Designing a minibinder against an XdhC-CoxI domain protein

The site on this XdhC-CoxI domain-containing protein from Pseudomonadota posed a problem of mixed chemistry. A helix and several strands presented leucine, isoleucine, valine and tyrosine side chains among lysines, a glutamate and small polar residues. Covering such nonpolar surface is generally favorable, but it can also strip water from the neighboring polar groups, which then need new partners.

The target sequence was: MSKKEDNNILYKAKEIIQNGSTVALATVISTWGSSPRPVGSVMLIEQNGKFYGSVSGGCIEAEVIESALKTIEDKKIRKLDFGVSNDKAWEVGLACGGKISVLIENLE

The starting binder, 83 residues long, was: MKLTKEERKELDLLILLLKRFVRIFTEGGIKLSELSEPMRKEAKDVIEKLEINKEKVEKAKKEGIDLEEIKKKIKILKNILKQ

Computed backbone of the complex, before any changes:
């Protein structure tokens, strides 16, 4: 995702917060090997589960949304690691040995 | 003289990013080593842009931005990035 697209998502987050709603931001903070999305890719998750952007092109977004909703509720920052080994390759959905770390934070 | 609409949008984004980076280290327990180089470079770039645009930040104080909090957060992030 381009830097311009990431900035647009962040501006969207600011609008939602100004309207009184709570959001979470998911960010790809590191990758190893092949990864669906580059470092810096963001995904914004609203309290009702609506989301914008992507961190994996469809592979892990459901799990990211689930964790983001917990973060909105308790404000605890979470780090998720996917595709960590061949015995965990199913977690990424691509099963190619690529690895991704996603940071999830509430925005306020 | 007021900030232009574009100047204010850019400044708001830089402030959001500054607060975000400080929070992930100070409240999130994330170590600098856990960020890839592009993410660490982005953190440094945010500081640089805020420092280059110090006059715009000062103007924004009159528009309700907490200058002292921003200065404090810049100092915190700089110390983190120094290691």
């Amino acid at each position: 995702m381009s830097k311009k697209e990431d900035n647009n998502i962040l501006y969207k987050a600011k609008e939602i917060i100004q309207n009184g709603s709570t959001v979470a931001l998911a960010t790809v903070i590191s990758t190893w090997g092949s990864s669906p999305r580059p470092v810096g890719s963001v995904m914004l998750i609203e309290q009702n589960g609506k989301f914008y952007g992507s961190v994996s092109g469809g592979c892990i977004e459901a799990e990211v949304i689930e964790s983001a909703l917990k973060t909105i509720e308790d404000k605890k920052i979470r780090k998720l690691d996917f595709g960590v080994s061949n015995d965990k390759a199913w977690e990424v959905g691509l099963a190619c040995g690529g690895k991704i770390s996603v940071l999830i934070e509430n925005l306020e | 003289m007021k900030l232009t609409k574009e100047e204010r949008k850019e400044l708001d984004l830089l402030i959001l990013l500054l607060k975000r980076f400080v929070r992930i280290f100070t409240e999130g327990g994330i170590k600098l080593s856990e960020l890839s180089e592009p993410m660490r470079k982005e953190a440094k770039d945010v500081i640089e842009k805020l420092e280059i645009n110090k006059e715009k930040v000062e103007k924004a104080k009159k528009e309700g931005i907490d200058l002292e909090e921003i200065k404090k957060k810049i100092k915190i992030l700089k110390n983190i990035l120094k290691q």

Nothing was tested at the bench, so all structures and effects on binding described here were a model's predictions.

In the starting complex, the binder's first helix ran from the target's helical residues N7, L10, Y11 and K14 across to its strand residues L25, T27, L103 and E105. The following binder loop and the start of the second helix met target K79, I29, S30 and V39. A script chose the mutations, and each variant was compared with the parent, meaning the best design up to that point. All mutations were in the binder.

Variant 1. D12→W replaced an aspartate in the first helix that rested against target K14. The ranking was essentially unchanged, and the parent was kept. The tryptophan also lay against K14, so the much larger side chain had apparently found little to add.

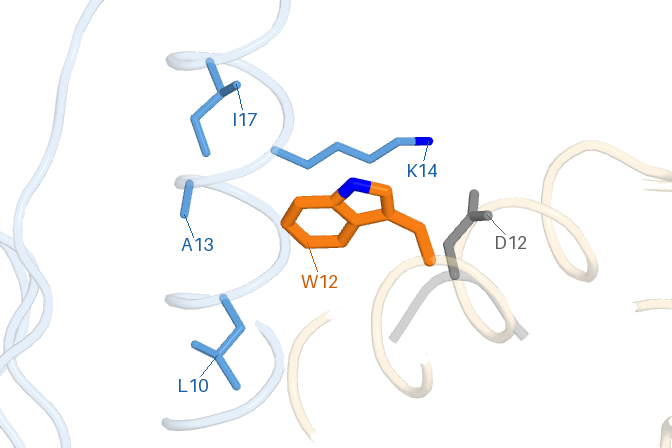
D12→W is shown near target L10, A13, K14 and I17, with the old side chain in gray, the new one in orange and target residues in blue. These views use one predicted model apiece and draw its polar contacts as dashes; the discussion ignores those that don't recur across predictions.

Variant 2. R20→A shortened a first-helix arginine that touched target L25, T27 and E105, with a hydrogen bond to T27 and a salt bridge to E105. Predicted affinity fell, and the mutation was dropped. The model could not place this variant reliably, leaving no new contacts to interpret. A methyl group can supply neither polar interaction, which probably contributed to the loss.

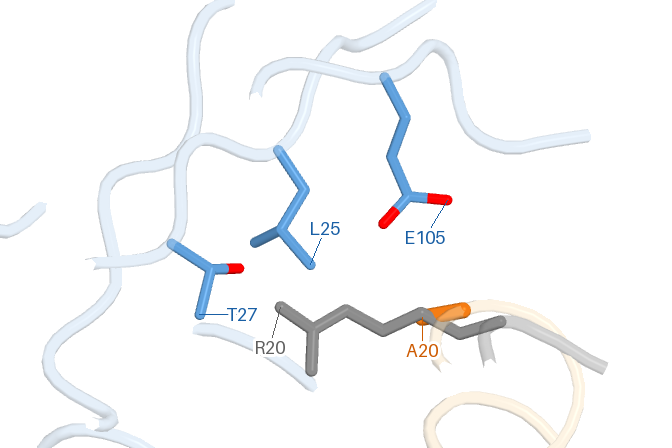
R20→A is shown with target L25, T27 and E105.

Variant 3. E34→R reversed the charge of a loop glutamate that formed a salt bridge with target K79. The calculation strongly disfavored it, so E34 stayed. No dependable bound structure emerged, but a plausible cause was repulsion between the new arginine and the target lysine, perhaps compounded by the longer side chain.

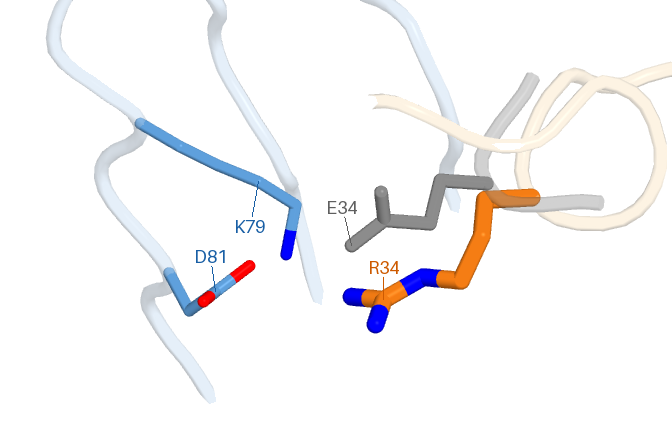
E34→R is shown with target K79 and D81.

Variant 4. R20→E put an acid in place of the arginine that lay against target L25 and bonded to T27 and E105. The variant ranked lower and was set aside. Its position on the target was uncertain. Glutamate might repel E105, but alanine had also ranked lower, so losing the arginine's interactions could have been reason enough.

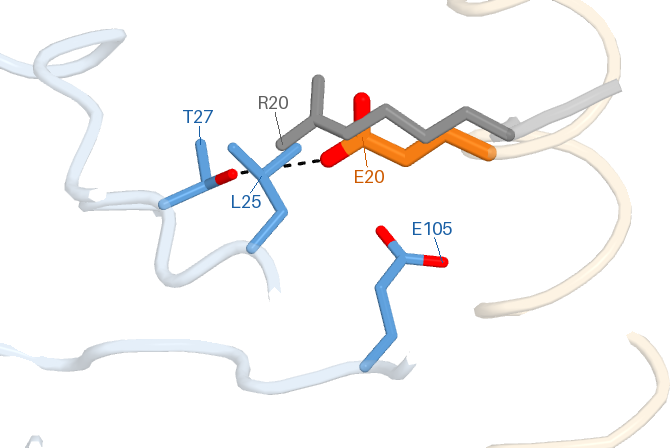
R20→E is shown beside target L25, T27 and E105.

Variant 5. S36→Q lengthened a loop serine that touched target S30 and V39 and used both its backbone and its side chain to hydrogen-bond to the backbone of target I29. The mutation was predicted to improve binding, and this variant became the parent. Glutamine kept the backbone pairing with I29 and the contacts with S30 and V39, while its side chain bonded to the backbone of target T31 instead. Elsewhere, binder E34 gained a backbone hydrogen bond to target S30, and binder M39 met target G40. The longer reach may have let this stretch settle more closely along the target strand.

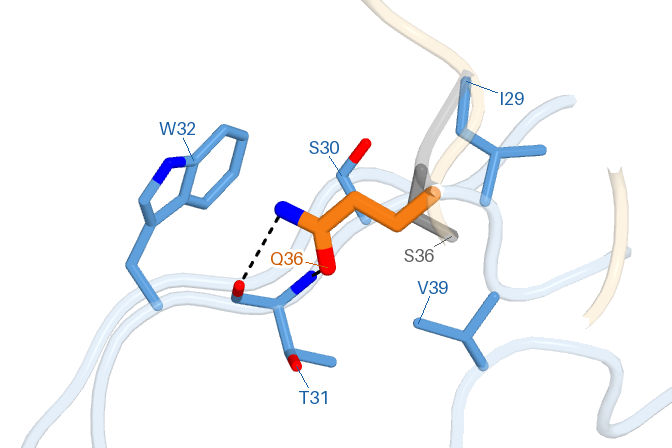
S36→Q is shown with target I29, S30, T31, W32 and V39.

Variant 6. D12→W was made on the parent carrying Q36, in which the aspartate only grazed target K14. Predicted affinity hardly moved, and D12 was retained. This time the tryptophan lay against target L10, Y11 and K14. That broader contact did not explain the flat result, a reminder that touching more of a target need not raise a design's rank.

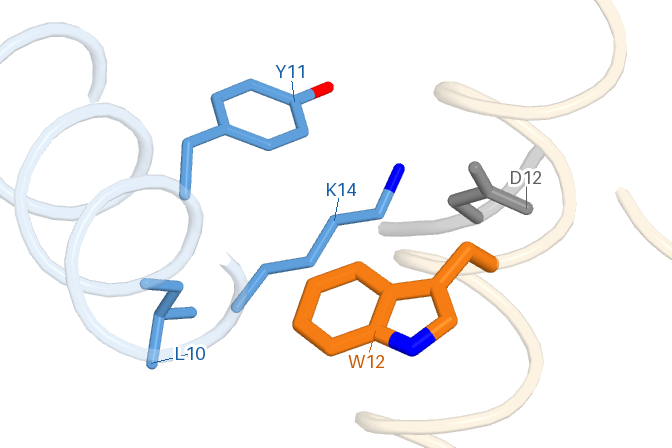
D12→W is shown with target L10, Y11 and K14.

Variant 7. L17→Q made a polar residue of a first-helix leucine that had only marginal contact with target L10. The calculation favored the variant, and Q17 was carried forward alongside Q36. Glutamine was just as peripheral to L10, and binder R20 lost its close packing against target T27, though not the hydrogen bond. These contacts did not account for the gain. One possibility was that an amide suited a partly solvated rim position better than leucine did.

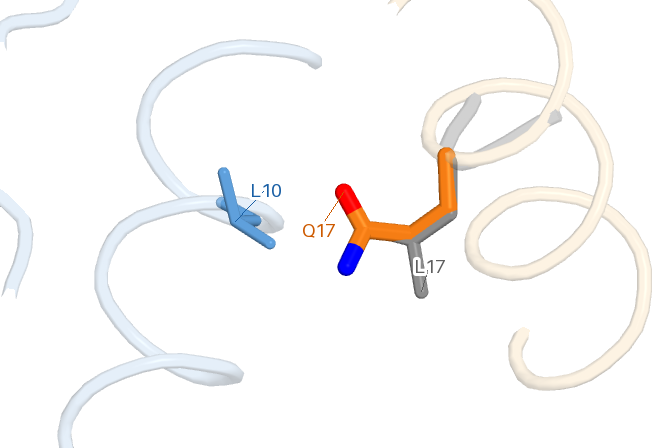
L17→Q is shown near target L10.

Variant 8. D12→W + E34→D changed both the helix aspartate that lay against target K14 and the loop glutamate that formed a salt bridge with target K79. The pair ranked higher, and both mutations passed into the parent. W12 covered target L10, Y11 and K14, while the shorter D34 still touched K79 but no longer made the salt bridge. An indole ring is chemically suited to leucine, tyrosine and the hydrocarbon stem of lysine, yet W12 alone had made little difference in earlier parents, and D34 was never tried alone. Neither mutation could therefore take the credit. The result did suggest that the salt bridge was dispensable, and that arginine at position 34 had suffered more from its own charge or bulk.

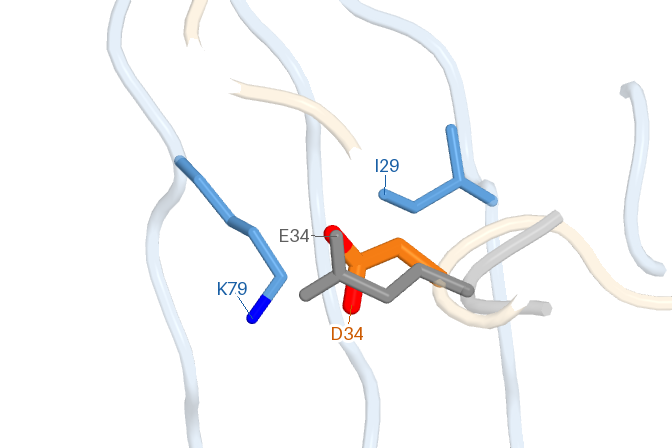
E34→D is shown with target I29 and K79.

Variant 9. E42→D shortened a second-helix glutamate that had no persistent target contact in this parent, although it had paired with target K3 in the starting design. The variant ranked about level with the parent and was not adopted. Aspartate did form a salt bridge with K3. An ion pair so near the target's chain end may have been too mobile or too exposed to water to matter much.

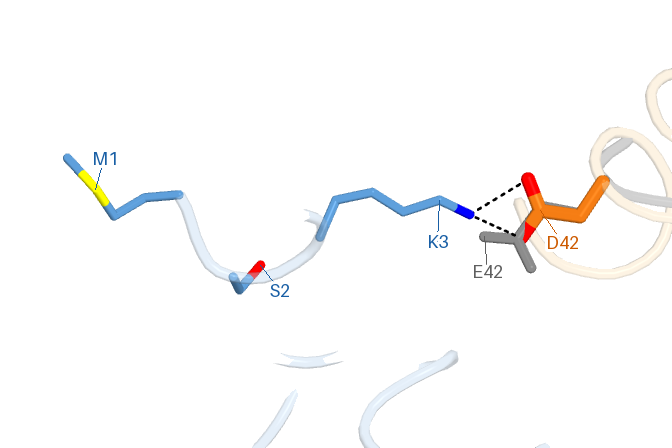
E42→D is shown with target M1, S2 and K3.

Variant 10. R20→N substituted a short amide for the arginine, which now lay against target L25, E105 and L107 while keeping its hydrogen bond to T27 and salt bridge to E105. Predicted affinity fell sharply, and R20 remained. The model gave no trustworthy arrangement for the complex. Asparagine can donate hydrogen bonds, but it lacks a positive charge and was probably too short to span these partners.

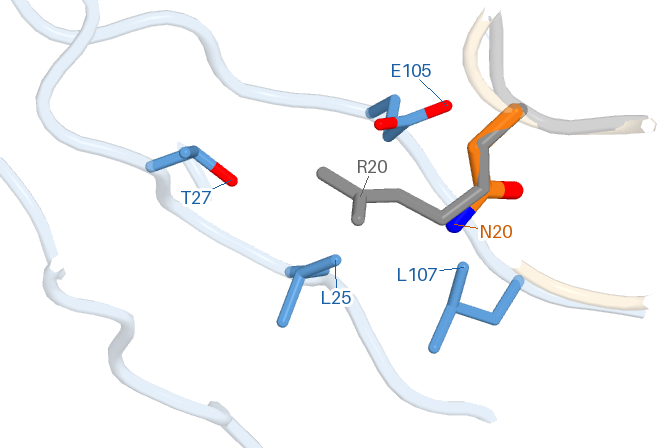
R20→N is shown with target L25, T27, E105 and L107.

Variant 11. I65→V trimmed a loop isoleucine that made no lasting contact with the target. The calculation was largely indifferent, and the parent stood. Valine also stayed clear of the target, consistent with a conservative change away from the interface.

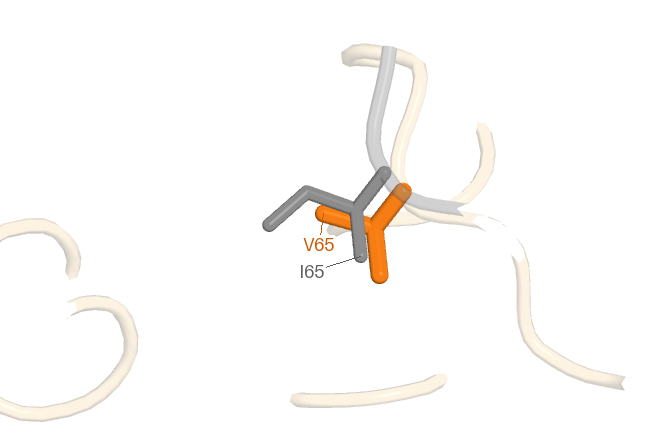
I65→V is shown, with no target residue near enough to be drawn.

Variant 12. L16→V + Q36→H altered a first-helix leucine that brushed target L10 and L107, together with the loop glutamine that touched target S30 and V39 and bonded to the backbones of I29 and T31. The combination was predicted to impair binding, and neither mutation was kept. V16 had no stable contact with the target, whereas H36 preserved the glutamine's interactions and also reached target W32. Valine's shorter reach and weaker preference for helices offered one explanation, but a cost from the histidine could not be excluded, since neither was tried separately.

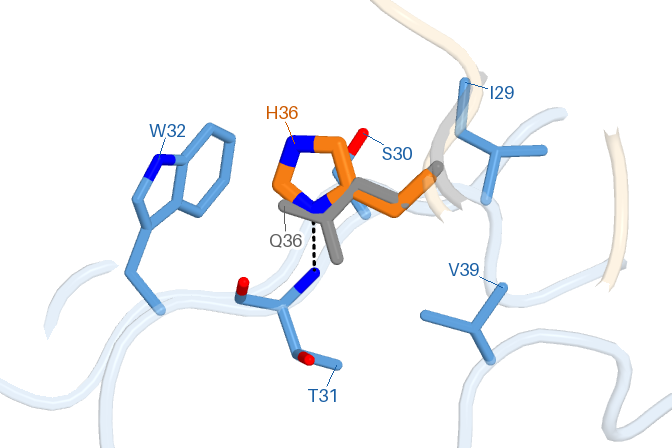
Q36→H is shown with target I29, S30, T31, W32 and V39.

Variant 13. R20→L exchanged the arginine, with its bonds to target T27 and E105 and its contacts with L25 and L107, for a purely nonpolar side chain. This variant ranked far lower and was discarded. Leucine still touched E105 and L107, but the L25 contact, the hydrogen bond and the salt bridge were gone. Binder R23 took up a salt bridge with E105 while losing its hydrogen bond to the backbone of target K75, and binder M39 parted from target G40. Neither nonpolar contact nor a neighboring charge seemed able to replace an arginine at this position.

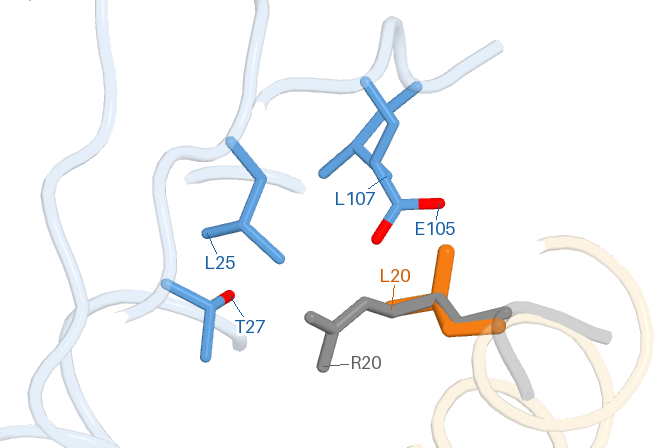
R20→L is shown among target L25, T27, E105 and L107.

Variant 14. E42→Q removed the charge from the second-helix glutamate, which had no regular partner on the target. Predicted binding was about the same, so E42 was left in place. Glutamine found no steady partner either, and binder K49 came close to the like-charged target K3 without evident cost. Together with the aspartate variant, this suggested that charge mattered little at this edge of the site.

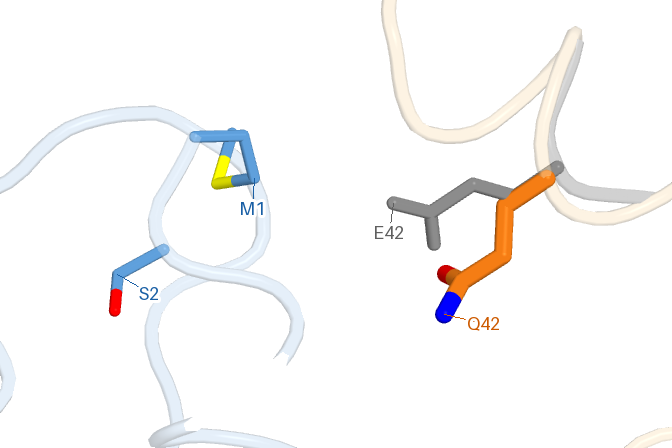
E42→Q is shown near target M1 and S2.

Variant 15. G28→I added a branched side chain to a loop glycine that lay just within reach of target I77. It was heavily disfavored by the calculation, and the glycine was retained. The isoleucine did settle against I77, but binder I30 lost contact with target L103, and binder D34 with target K79. Glycine permits backbone angles and tight spacing that isoleucine does not, so the new contact probably came at the price of displacing the loop.

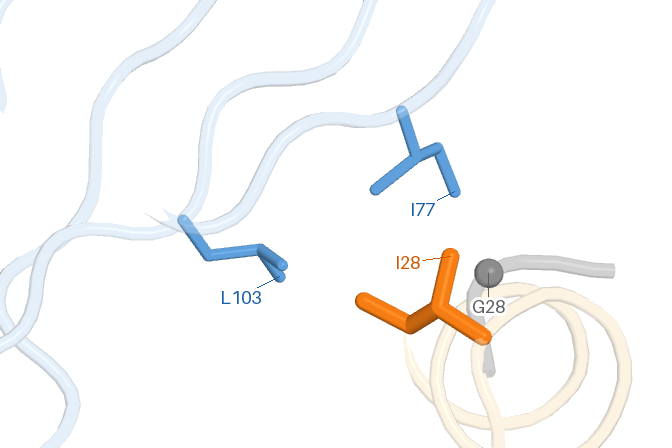
G28→I is shown with target I77 and L103.

Variant 16. K9→E reversed the charge of a first-helix lysine that leaned on target Y11. The rank showed no clear change, and K9 was kept. Glutamate lay against Y11 as well, which suggested that this contact relied on the hydrocarbon portion of the side chain more than on the charge at its tip.

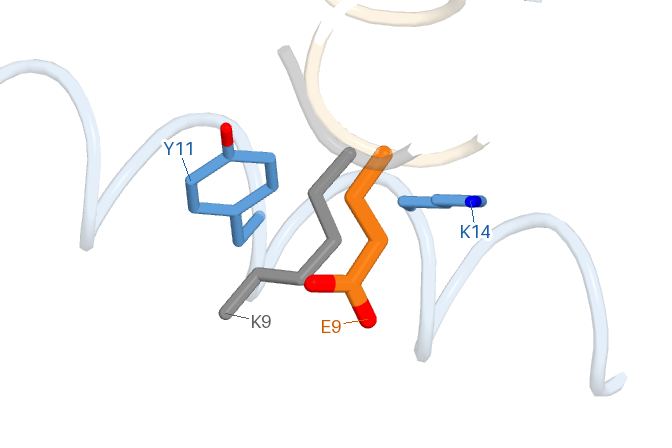
K9→E is shown with target Y11 and K14.

The best design overall was variant 8, which carried D12→W + L17→Q + E34→D + S36→Q relative to the start. It ranked far higher than the starting binder, and its interface was predicted with confidence.

Its sequence was: MKLTKEERKELWLLILQLKRFVRIFTEGGIKLSDLQEPMRKEAKDVIEKLEINKEKVEKAKKEGIDLEEIKKKIKILKNILKQ

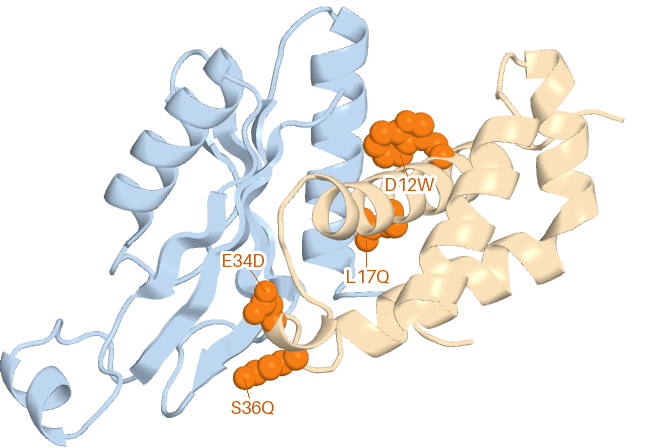
The whole final complex is shown with the target in pale blue, the binder in pale orange and the side chains that differ from the start as orange spheres.

Taken together, the predictions favored a binder with arginine at position 20, long enough to lie across target L25 and L107 while bonding to T27 and E105. Small, acidic, amide and nonpolar replacements all ranked lower. In the loop, they favored glycine at 28, a backbone at 36 paired with target I29, and a glutamine side chain there reaching the backbone of target T31. Position 34, beside target K79, accommodated either acid. On the first helix, glutamine was preferred to leucine at 17, and tryptophan at 12 covered the target's helical patch, although it appeared in an improved variant only together with D34.

The rest of the modelled interface rested largely on nonpolar binder residues: L13 against the target helix, I24 and I30 against target L103, and L35, P38 and M39 around target I29 and V39. Binder R23 added hydrogen bonds to target K75 and N106. These positions were never mutated, so their importance could only be inferred from the structure. Binder positions 9, 42 and 65 tolerated the changes tried. The predictions argued against replacing R20, putting arginine opposite target K79, crowding position 28 with a branched side chain, or combining V16 with H36.